Student: The target is a DUF2383 domain-containing protein from Alteromonas: MSSTSTVLSELCHLDFDALAAYEASLERIEDASLKDTIATFRDDHKAHIDALNTMLVQRGEDKVTEADFKKVLTKGKVVIAGLINDKAILKAMVVNEEVTTKAYEKALDHDGFSAAERVAIEGHWADEKRHKHWFSEAAKRE

The starting 64-residue minibinder is: MDEIMRRFVELLKDIVEEAKEEGKSESVRRALRDFRREVKRARGMSEDRREVLLAILEYAEEEL

Backbone model:
């Protein structure tokens, strides 16, 4: 597996890990006014996975089909926070989105992406920053 | 990966404090014990990372 394919695979696993935490959040959030936005952000992670897997297949690699071991931490934070209240869930999601934001930022230092891949990954990074900001603001209001 | 652990520790401190304030210490303690079992079973995690994470979780249980 090339270094470029390794980076794409790592990003894809992170989006799968995030997806697990989003599902846990949607199951546990009590304030219904938050659910539509959280579901929209979850769907962004699904789109990221689809795009990254398309890139991997185009490079002759197998698709990533599931989360990796980091799902334990990513989802686990939300499960534990959900025993307390919605604010705690939102704070856990800020932490999760920070991990993904930093990973995309670091991945963009890689110089092996095609122009199309780089544009897509920059868009994913922008999504992660927007998600993190929203969760941060929502946590303050709860 | 150092940043991930640092952020996790910060969040866990907040969770412990909020659990005490909300009267939910026992529920969270049980969940932390269950979480430690999942960490022990996790594949693909280095043994060094596993040991640090388990120690952090044990400390959080003691603070509840």
């Amino acid at each position: 597996m090339s270094s470029t394919s390794t980076v794409l695979s790592e990003l894809c696993h992170l989006d799968f890990d995030a997806l697990a935490a989003y599902e846990a959040s949607l199951e546990r959030i009590e304030d219904a006014s938050l659910k539509d936005t959280i579901a929209t952000f979850r769907d962004d992670h699904k789109a990221h996975i689809d795009a990254l897997n398309t890139m991997l297949v185009q490079r002759g690699e197998d698709k990533v089909t599931e989360a990796d071991f980091k799902k334990v931490l990513t989802k686990g934070k939300v499960v534990i926070a959900g025993l307390i209240n919605d604010k705690a869930i939102l704070k856990a999601m800020v932490v999760n989105e920070e991990v993904t934001t930093k990973a995309y930022e670091k991945a963009l230092d890689h110089d092996g992406f095609s122009a199309a891949e780089r544009v897509a990954i920059e868009g994913h990074w922008a999504d992660e920053k927007r998600h993190k900001h929203w969760f941060s603001e929502a946590a303050k209001r709860e | 990966m150092d940043e991930i652990m640092r952020r996790f520790v910060e969040l866990l401190k907040d969770i412990v404090e909020e659990a005490k304030e909300e009267g939910k210490s026992e529920s969270v303690r049980r969940a932390l014990r269950d979480f430690r079992r999942e960490v022990k079973r996790a594949r693909g995690m280095s043994e060094d990372r596993r040991e640090v994470l388990l120690a952090i979780l044990e400390y959080a249980e003691e603070e509840l």

Where do they meet?

Tutor: On a mostly helical target surface, where hydrophobic Phe69, Val72, Leu73, Ile80, Leu83 and Ile84 lie alongside Lys70, Lys77 and Lys91. None of these binders has been made or tested; all structures and binding effects are predictions.

Student: How would binding shift if the binder took on Ser27→Tyr/Leu53→Met?

Tutor: It would likely weaken. Ser27 in helix 2 grazes target Leu83, and Leu53 in helix 3 rests against target Leu73. The candidate has no reliable placement, and either edit could be responsible.

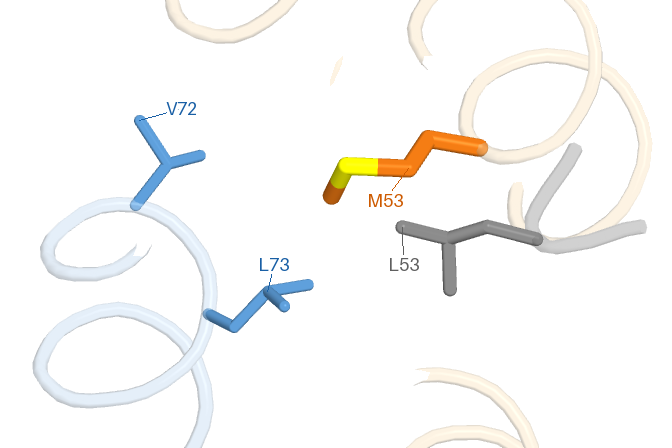
Leu53→Met near target Val72 and Leu73, with the old side chain gray, the new orange and target residues blue. Each close-up shows one of several predicted models, with close polar atoms joined by dashes; the text goes by what most predictions agree on, which may be fewer bonds.

Student: Could Glu22→Arg/Arg49→Phe weaken the interaction?

Tutor: Unlikely; it should strengthen it greatly, making this the current lead. Position 22 in helix 1 only skims target Ile84 and Asn85, before and after. In helix 3, Phe49 settles against target Phe69, which Arg49 hardly reaches. That aromatic pairing plausibly helps, but other contacts shift too, and neither edit is isolated.

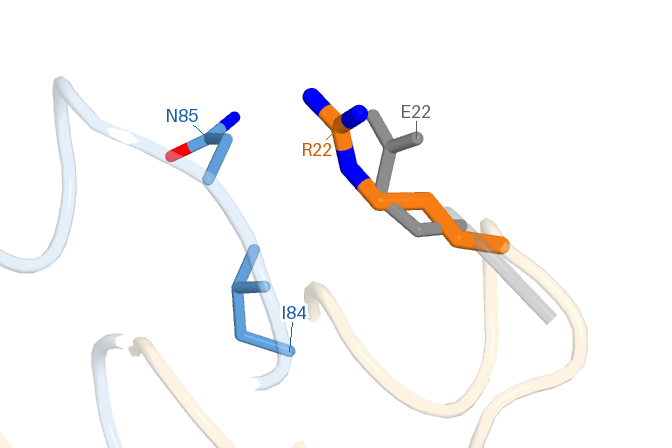
Glu22→Arg beside target Ile84 and Asn85.

Student: Predict the consequence of Phe35→Arg for target engagement.

Tutor: Probably much weaker engagement. From helix 2, Phe35 covers target Val72, Leu73, Gly76 and Ile80; arginine keeps only Ile80. A flat ring seems to suit this nonpolar patch better than a flexible, charged chain.

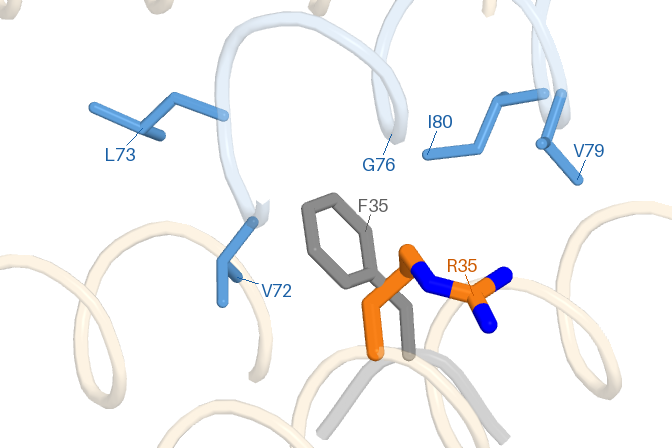
Phe35→Arg among target Val72, Leu73, Gly76, Val79 and Ile80.

Student: Suppose Arg22→Lys were introduced. What would happen to binding?

Tutor: It would probably weaken. Lysine keeps the charge and leans on target Ile84, which arginine only brushes, so the contacts don't explain the loss.

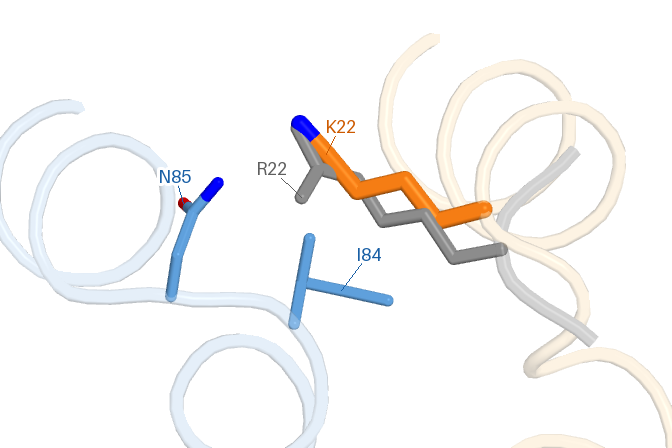
Arg22→Lys beside target Ile84 and Asn85.

Student: Will the target be bound less tightly after Gly44→Val?

Tutor: Yes, far less tightly, by prediction, with no dependable docking. Gly44 sits in a loop at the fringe of target Phe69. That turn may need backbone angles that branched valine cannot easily adopt.

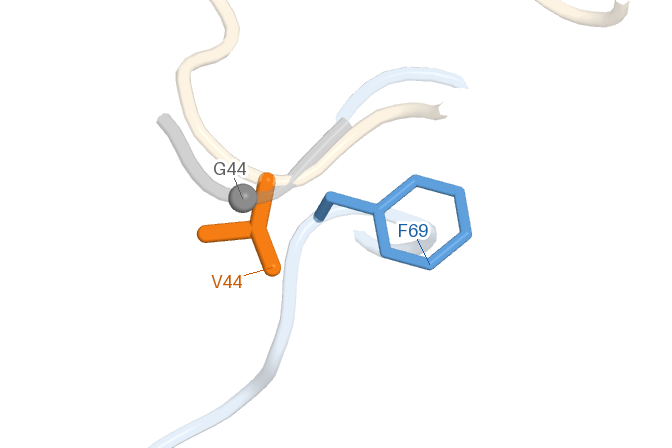
Gly44→Val near target Phe69.

Student: How would binding shift with Met45→Leu?

Tutor: It would likely weaken sharply. Met45, in the same loop, lies against target Phe69, while the leucine candidate cannot be placed with confidence. Methionine's flexible, unbranched chain may fit the ring better.

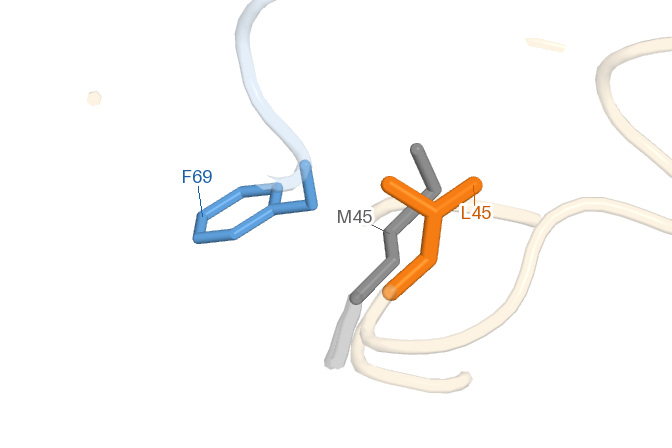
Met45→Leu near target Phe69.

Student: Could Val28→Ile weaken the interaction?

Tutor: Unlikely; it should stay similar, so the current lead stands. Val28 in helix 2 meets target Leu83, and isoleucine also reaches Ile80 and Ile84. Binder Glu38 gains contact with target Val72, but binder Leu32 loses Ile80, so the changes may cancel.

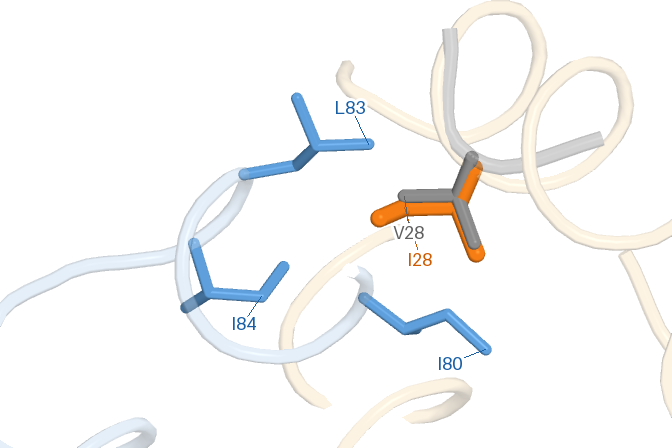
Val28→Ile among target Ile80, Leu83 and Ile84.

Student: Predict the consequence of Phe8→Trp.

Tutor: Probably far weaker engagement. Phe8 in helix 1 touches target Leu73 and Lys77, whereas tryptophan retains only Lys77. Binder Phe49 also trades target Phe69 for Leu73, suggesting that the bigger ring disturbs the surrounding fit.

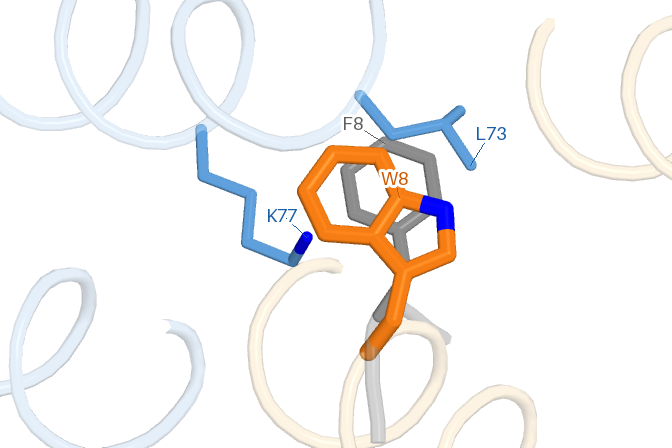
Phe8→Trp beside target Leu73 and Lys77.

Student: Suppose the binder carried Ala19→Ile. What would happen?

Tutor: Binding would probably weaken greatly, and no trustworthy arrangement emerges. Ala19 in helix 1 just grazes target Ile84, and there may be no room for a bulkier group.

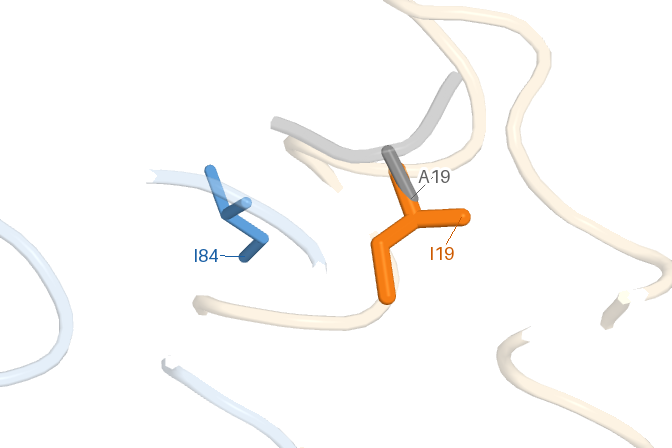
Ala19→Ile near target Ile84.

Student: Will the target be held less tightly after Lys24→Phe/Arg43→Ile?

Tutor: Yes, much less tightly in the prediction, with the placement uncertain. Lys24 in helix 2 lies against target Ile84 and hydrogen-bonds to the backbone of Leu83 and Ile84, which a phenyl ring cannot do. That may matter, but loop residue Arg43, skimming target Phe69, changes too.

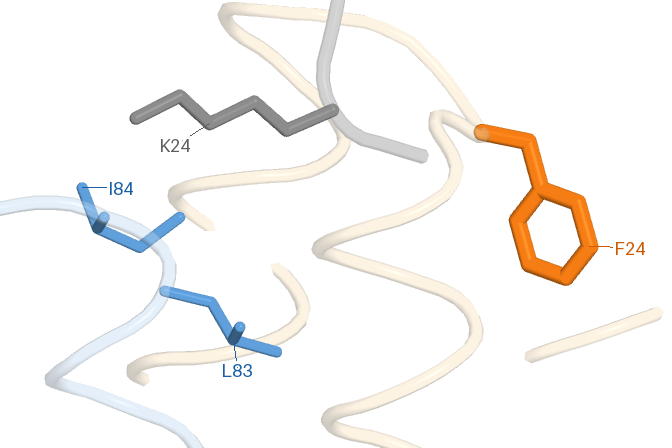
Lys24→Phe near target Leu83 and Ile84, with the candidate overlaid on the earlier design's pose.

Student: How would binding shift with Val39→Ile?

Tutor: It would likely weaken. In helix 2, isoleucine presses on target Val72, which valine scarcely meets. The closer contact doesn't account for the decline.

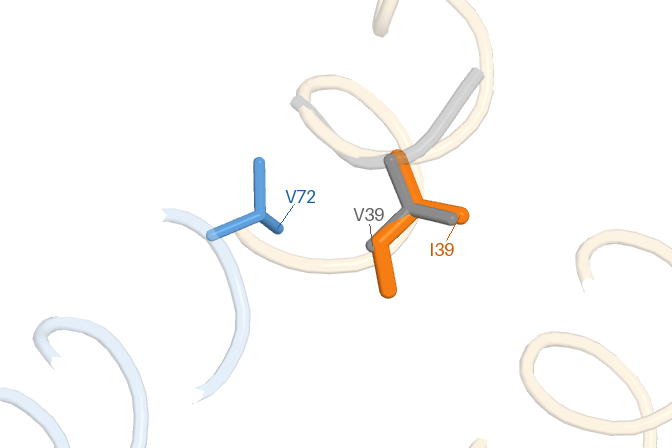
Val39→Ile beside target Val72.

Student: Could Val28→Lys weaken the interaction?

Tutor: Yes, it likely weakens it severely, leaving no convincing bound arrangement. Valine contacts target Leu83 and isoleucine is tolerated, so this hydrophobic spot probably accommodates a charge poorly.

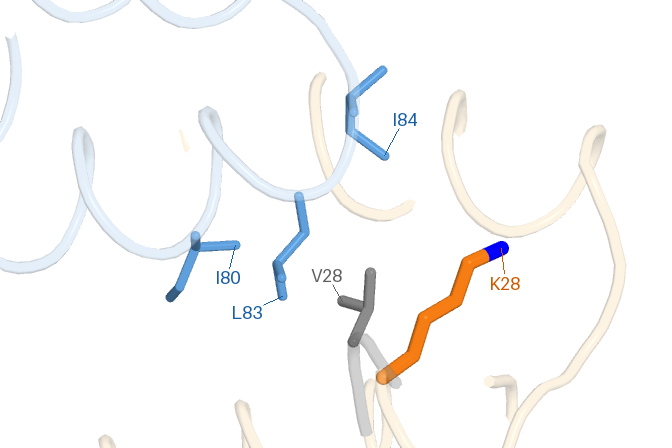
Val28→Lys near target Ile80, Leu83 and Ile84, with the candidate overlaid on the earlier design's pose.

Student: Predict the consequence of Asp14→Glu.

Tutor: Probably stronger engagement, and this becomes the current lead. Asp14 in helix 1 has no lasting target contact, while glutamate forms a salt bridge with target Lys91. Its extra methylene apparently brings the same charge within reach.

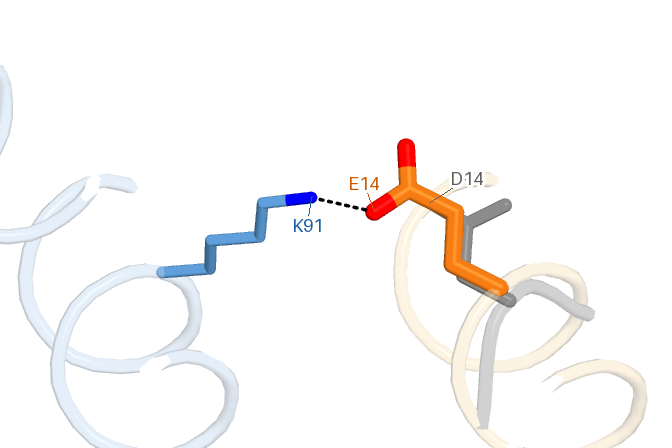
Asp14→Glu beside target Lys91.

Student: Suppose Glu18→Arg were introduced. What would happen to binding?

Tutor: It would probably weaken greatly. Glu18 in helix 1 rests on target Ile84; with arginine, the docking is unresolved. Reversing the charge near a lysine-rich surface may hurt, though that contact alone doesn't explain it.

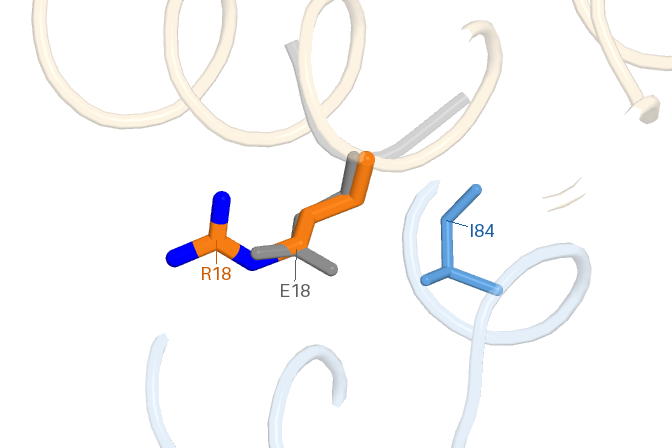
Glu18→Arg near target Ile84.

Student: Will the target be bound less tightly after Met5→Leu?

Tutor: No, more tightly, by prediction, so the current lead takes this edit. Met5 in helix 1 makes no consistent target contact. Leucine brushes target Leu73, and binder Met1 gains contact with target Phe69. These are light additions, so leucine may also steady the helix.

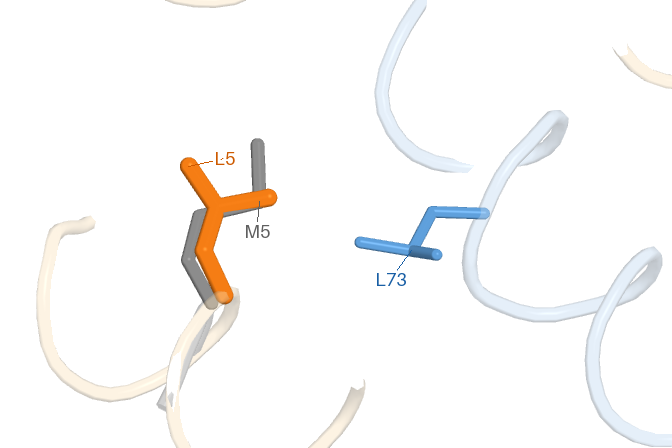
Met5→Leu near target Leu73.

Student: How would binding shift with Phe35→Asn/Arg43→Phe?

Tutor: It would likely weaken sharply. Asn35 keeps target Ile80 and hydrogen-bonds to the backbone of Val72, but gives up the ring's broad coverage. Position 43 still only skims target Phe69. Losing Phe35 is the likelier cause, given the Phe35→Arg result, though these edits aren't separated.

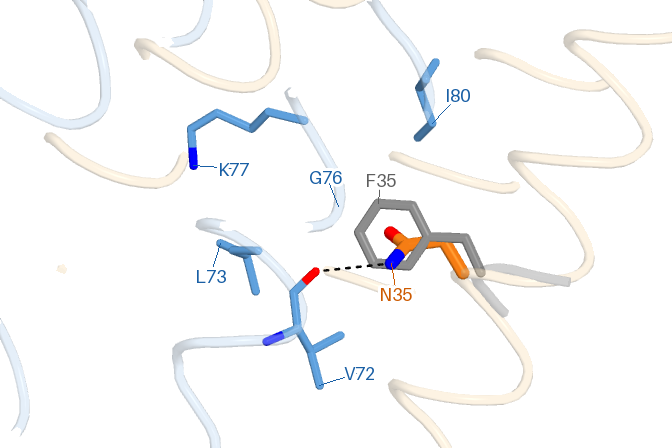
Phe35→Asn among target Val72, Leu73, Gly76, Lys77 and Ile80.

Student: Could Ile4→Glu weaken the interaction?

Tutor: Unlikely; it should strengthen it, and the edit joins the current lead. Ile4 in helix 1 touches target Val99. Glutamate keeps that contact, adds Leu73, and forms salt bridges with target Lys70 and Lys77. These seem to outweigh binder Met1 losing target Phe69 and binder Lys24 no longer resting on target Ile84.

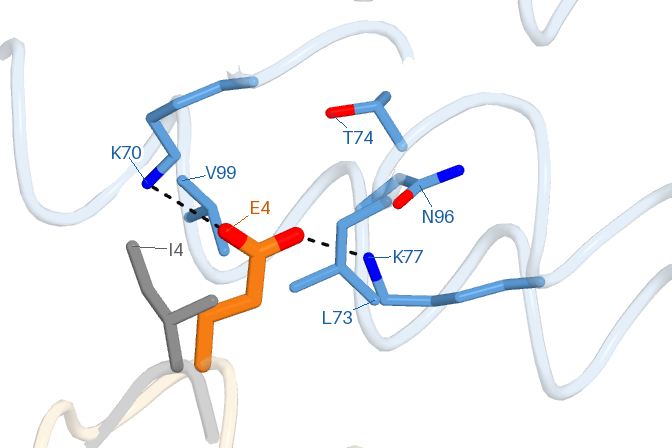
Ile4→Glu among target Lys70, Leu73, Thr74, Lys77, Asn96 and Val99.

Student: Which design comes out best overall?

Tutor: The one carrying Ile4→Glu/Met5→Leu/Asp14→Glu/Glu22→Arg/Arg49→Phe. It has a confidently modelled interface and is predicted to bind far better than the start.

Its sequence is: MDEELRRFVELLKEIVEEAKERGKSESVRRALRDFRREVKRARGMSEDFREVLLAILEYAEEEL

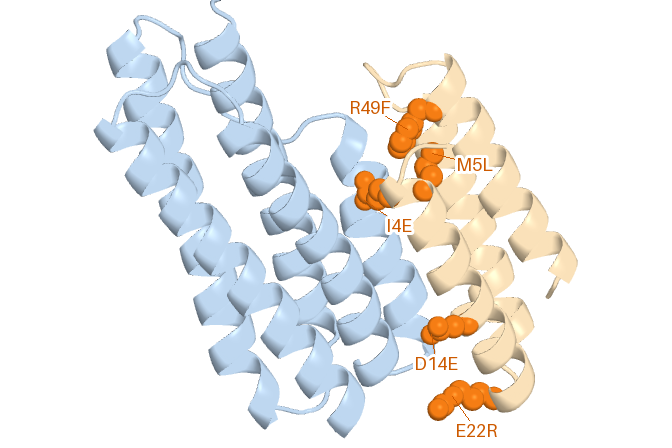
The final complex, target pale blue and binder pale orange, with side chains that differ from the start as orange spheres.

Student: What does this target want from a binder?

Tutor: The predictions favor a closely fitted hydrophobic center. That means binder Phe35 across target Val72, Leu73, Gly76 and Ile80, binder Phe8 against target Leu73 and Lys77, and valine or isoleucine at binder position 28 against target Leu83. Binder Met45 and Phe49 meet target Phe69, and leucine is preferred to methionine at binder position 5.

Around that center, they favor acids that reach the target's lysines: binder Glu4 for Lys70 and Lys77, and binder Glu14 for Lys91. Binder Lys24 supplies hydrogen bonds to the target backbone, and arginine fares better than lysine at position 22.

They disfavor positive charge at binder positions 18, 28 and 35, extra bulk at 8, 19, 39 and 44, and leucine at 45. Added contact alone does not guarantee better predicted binding.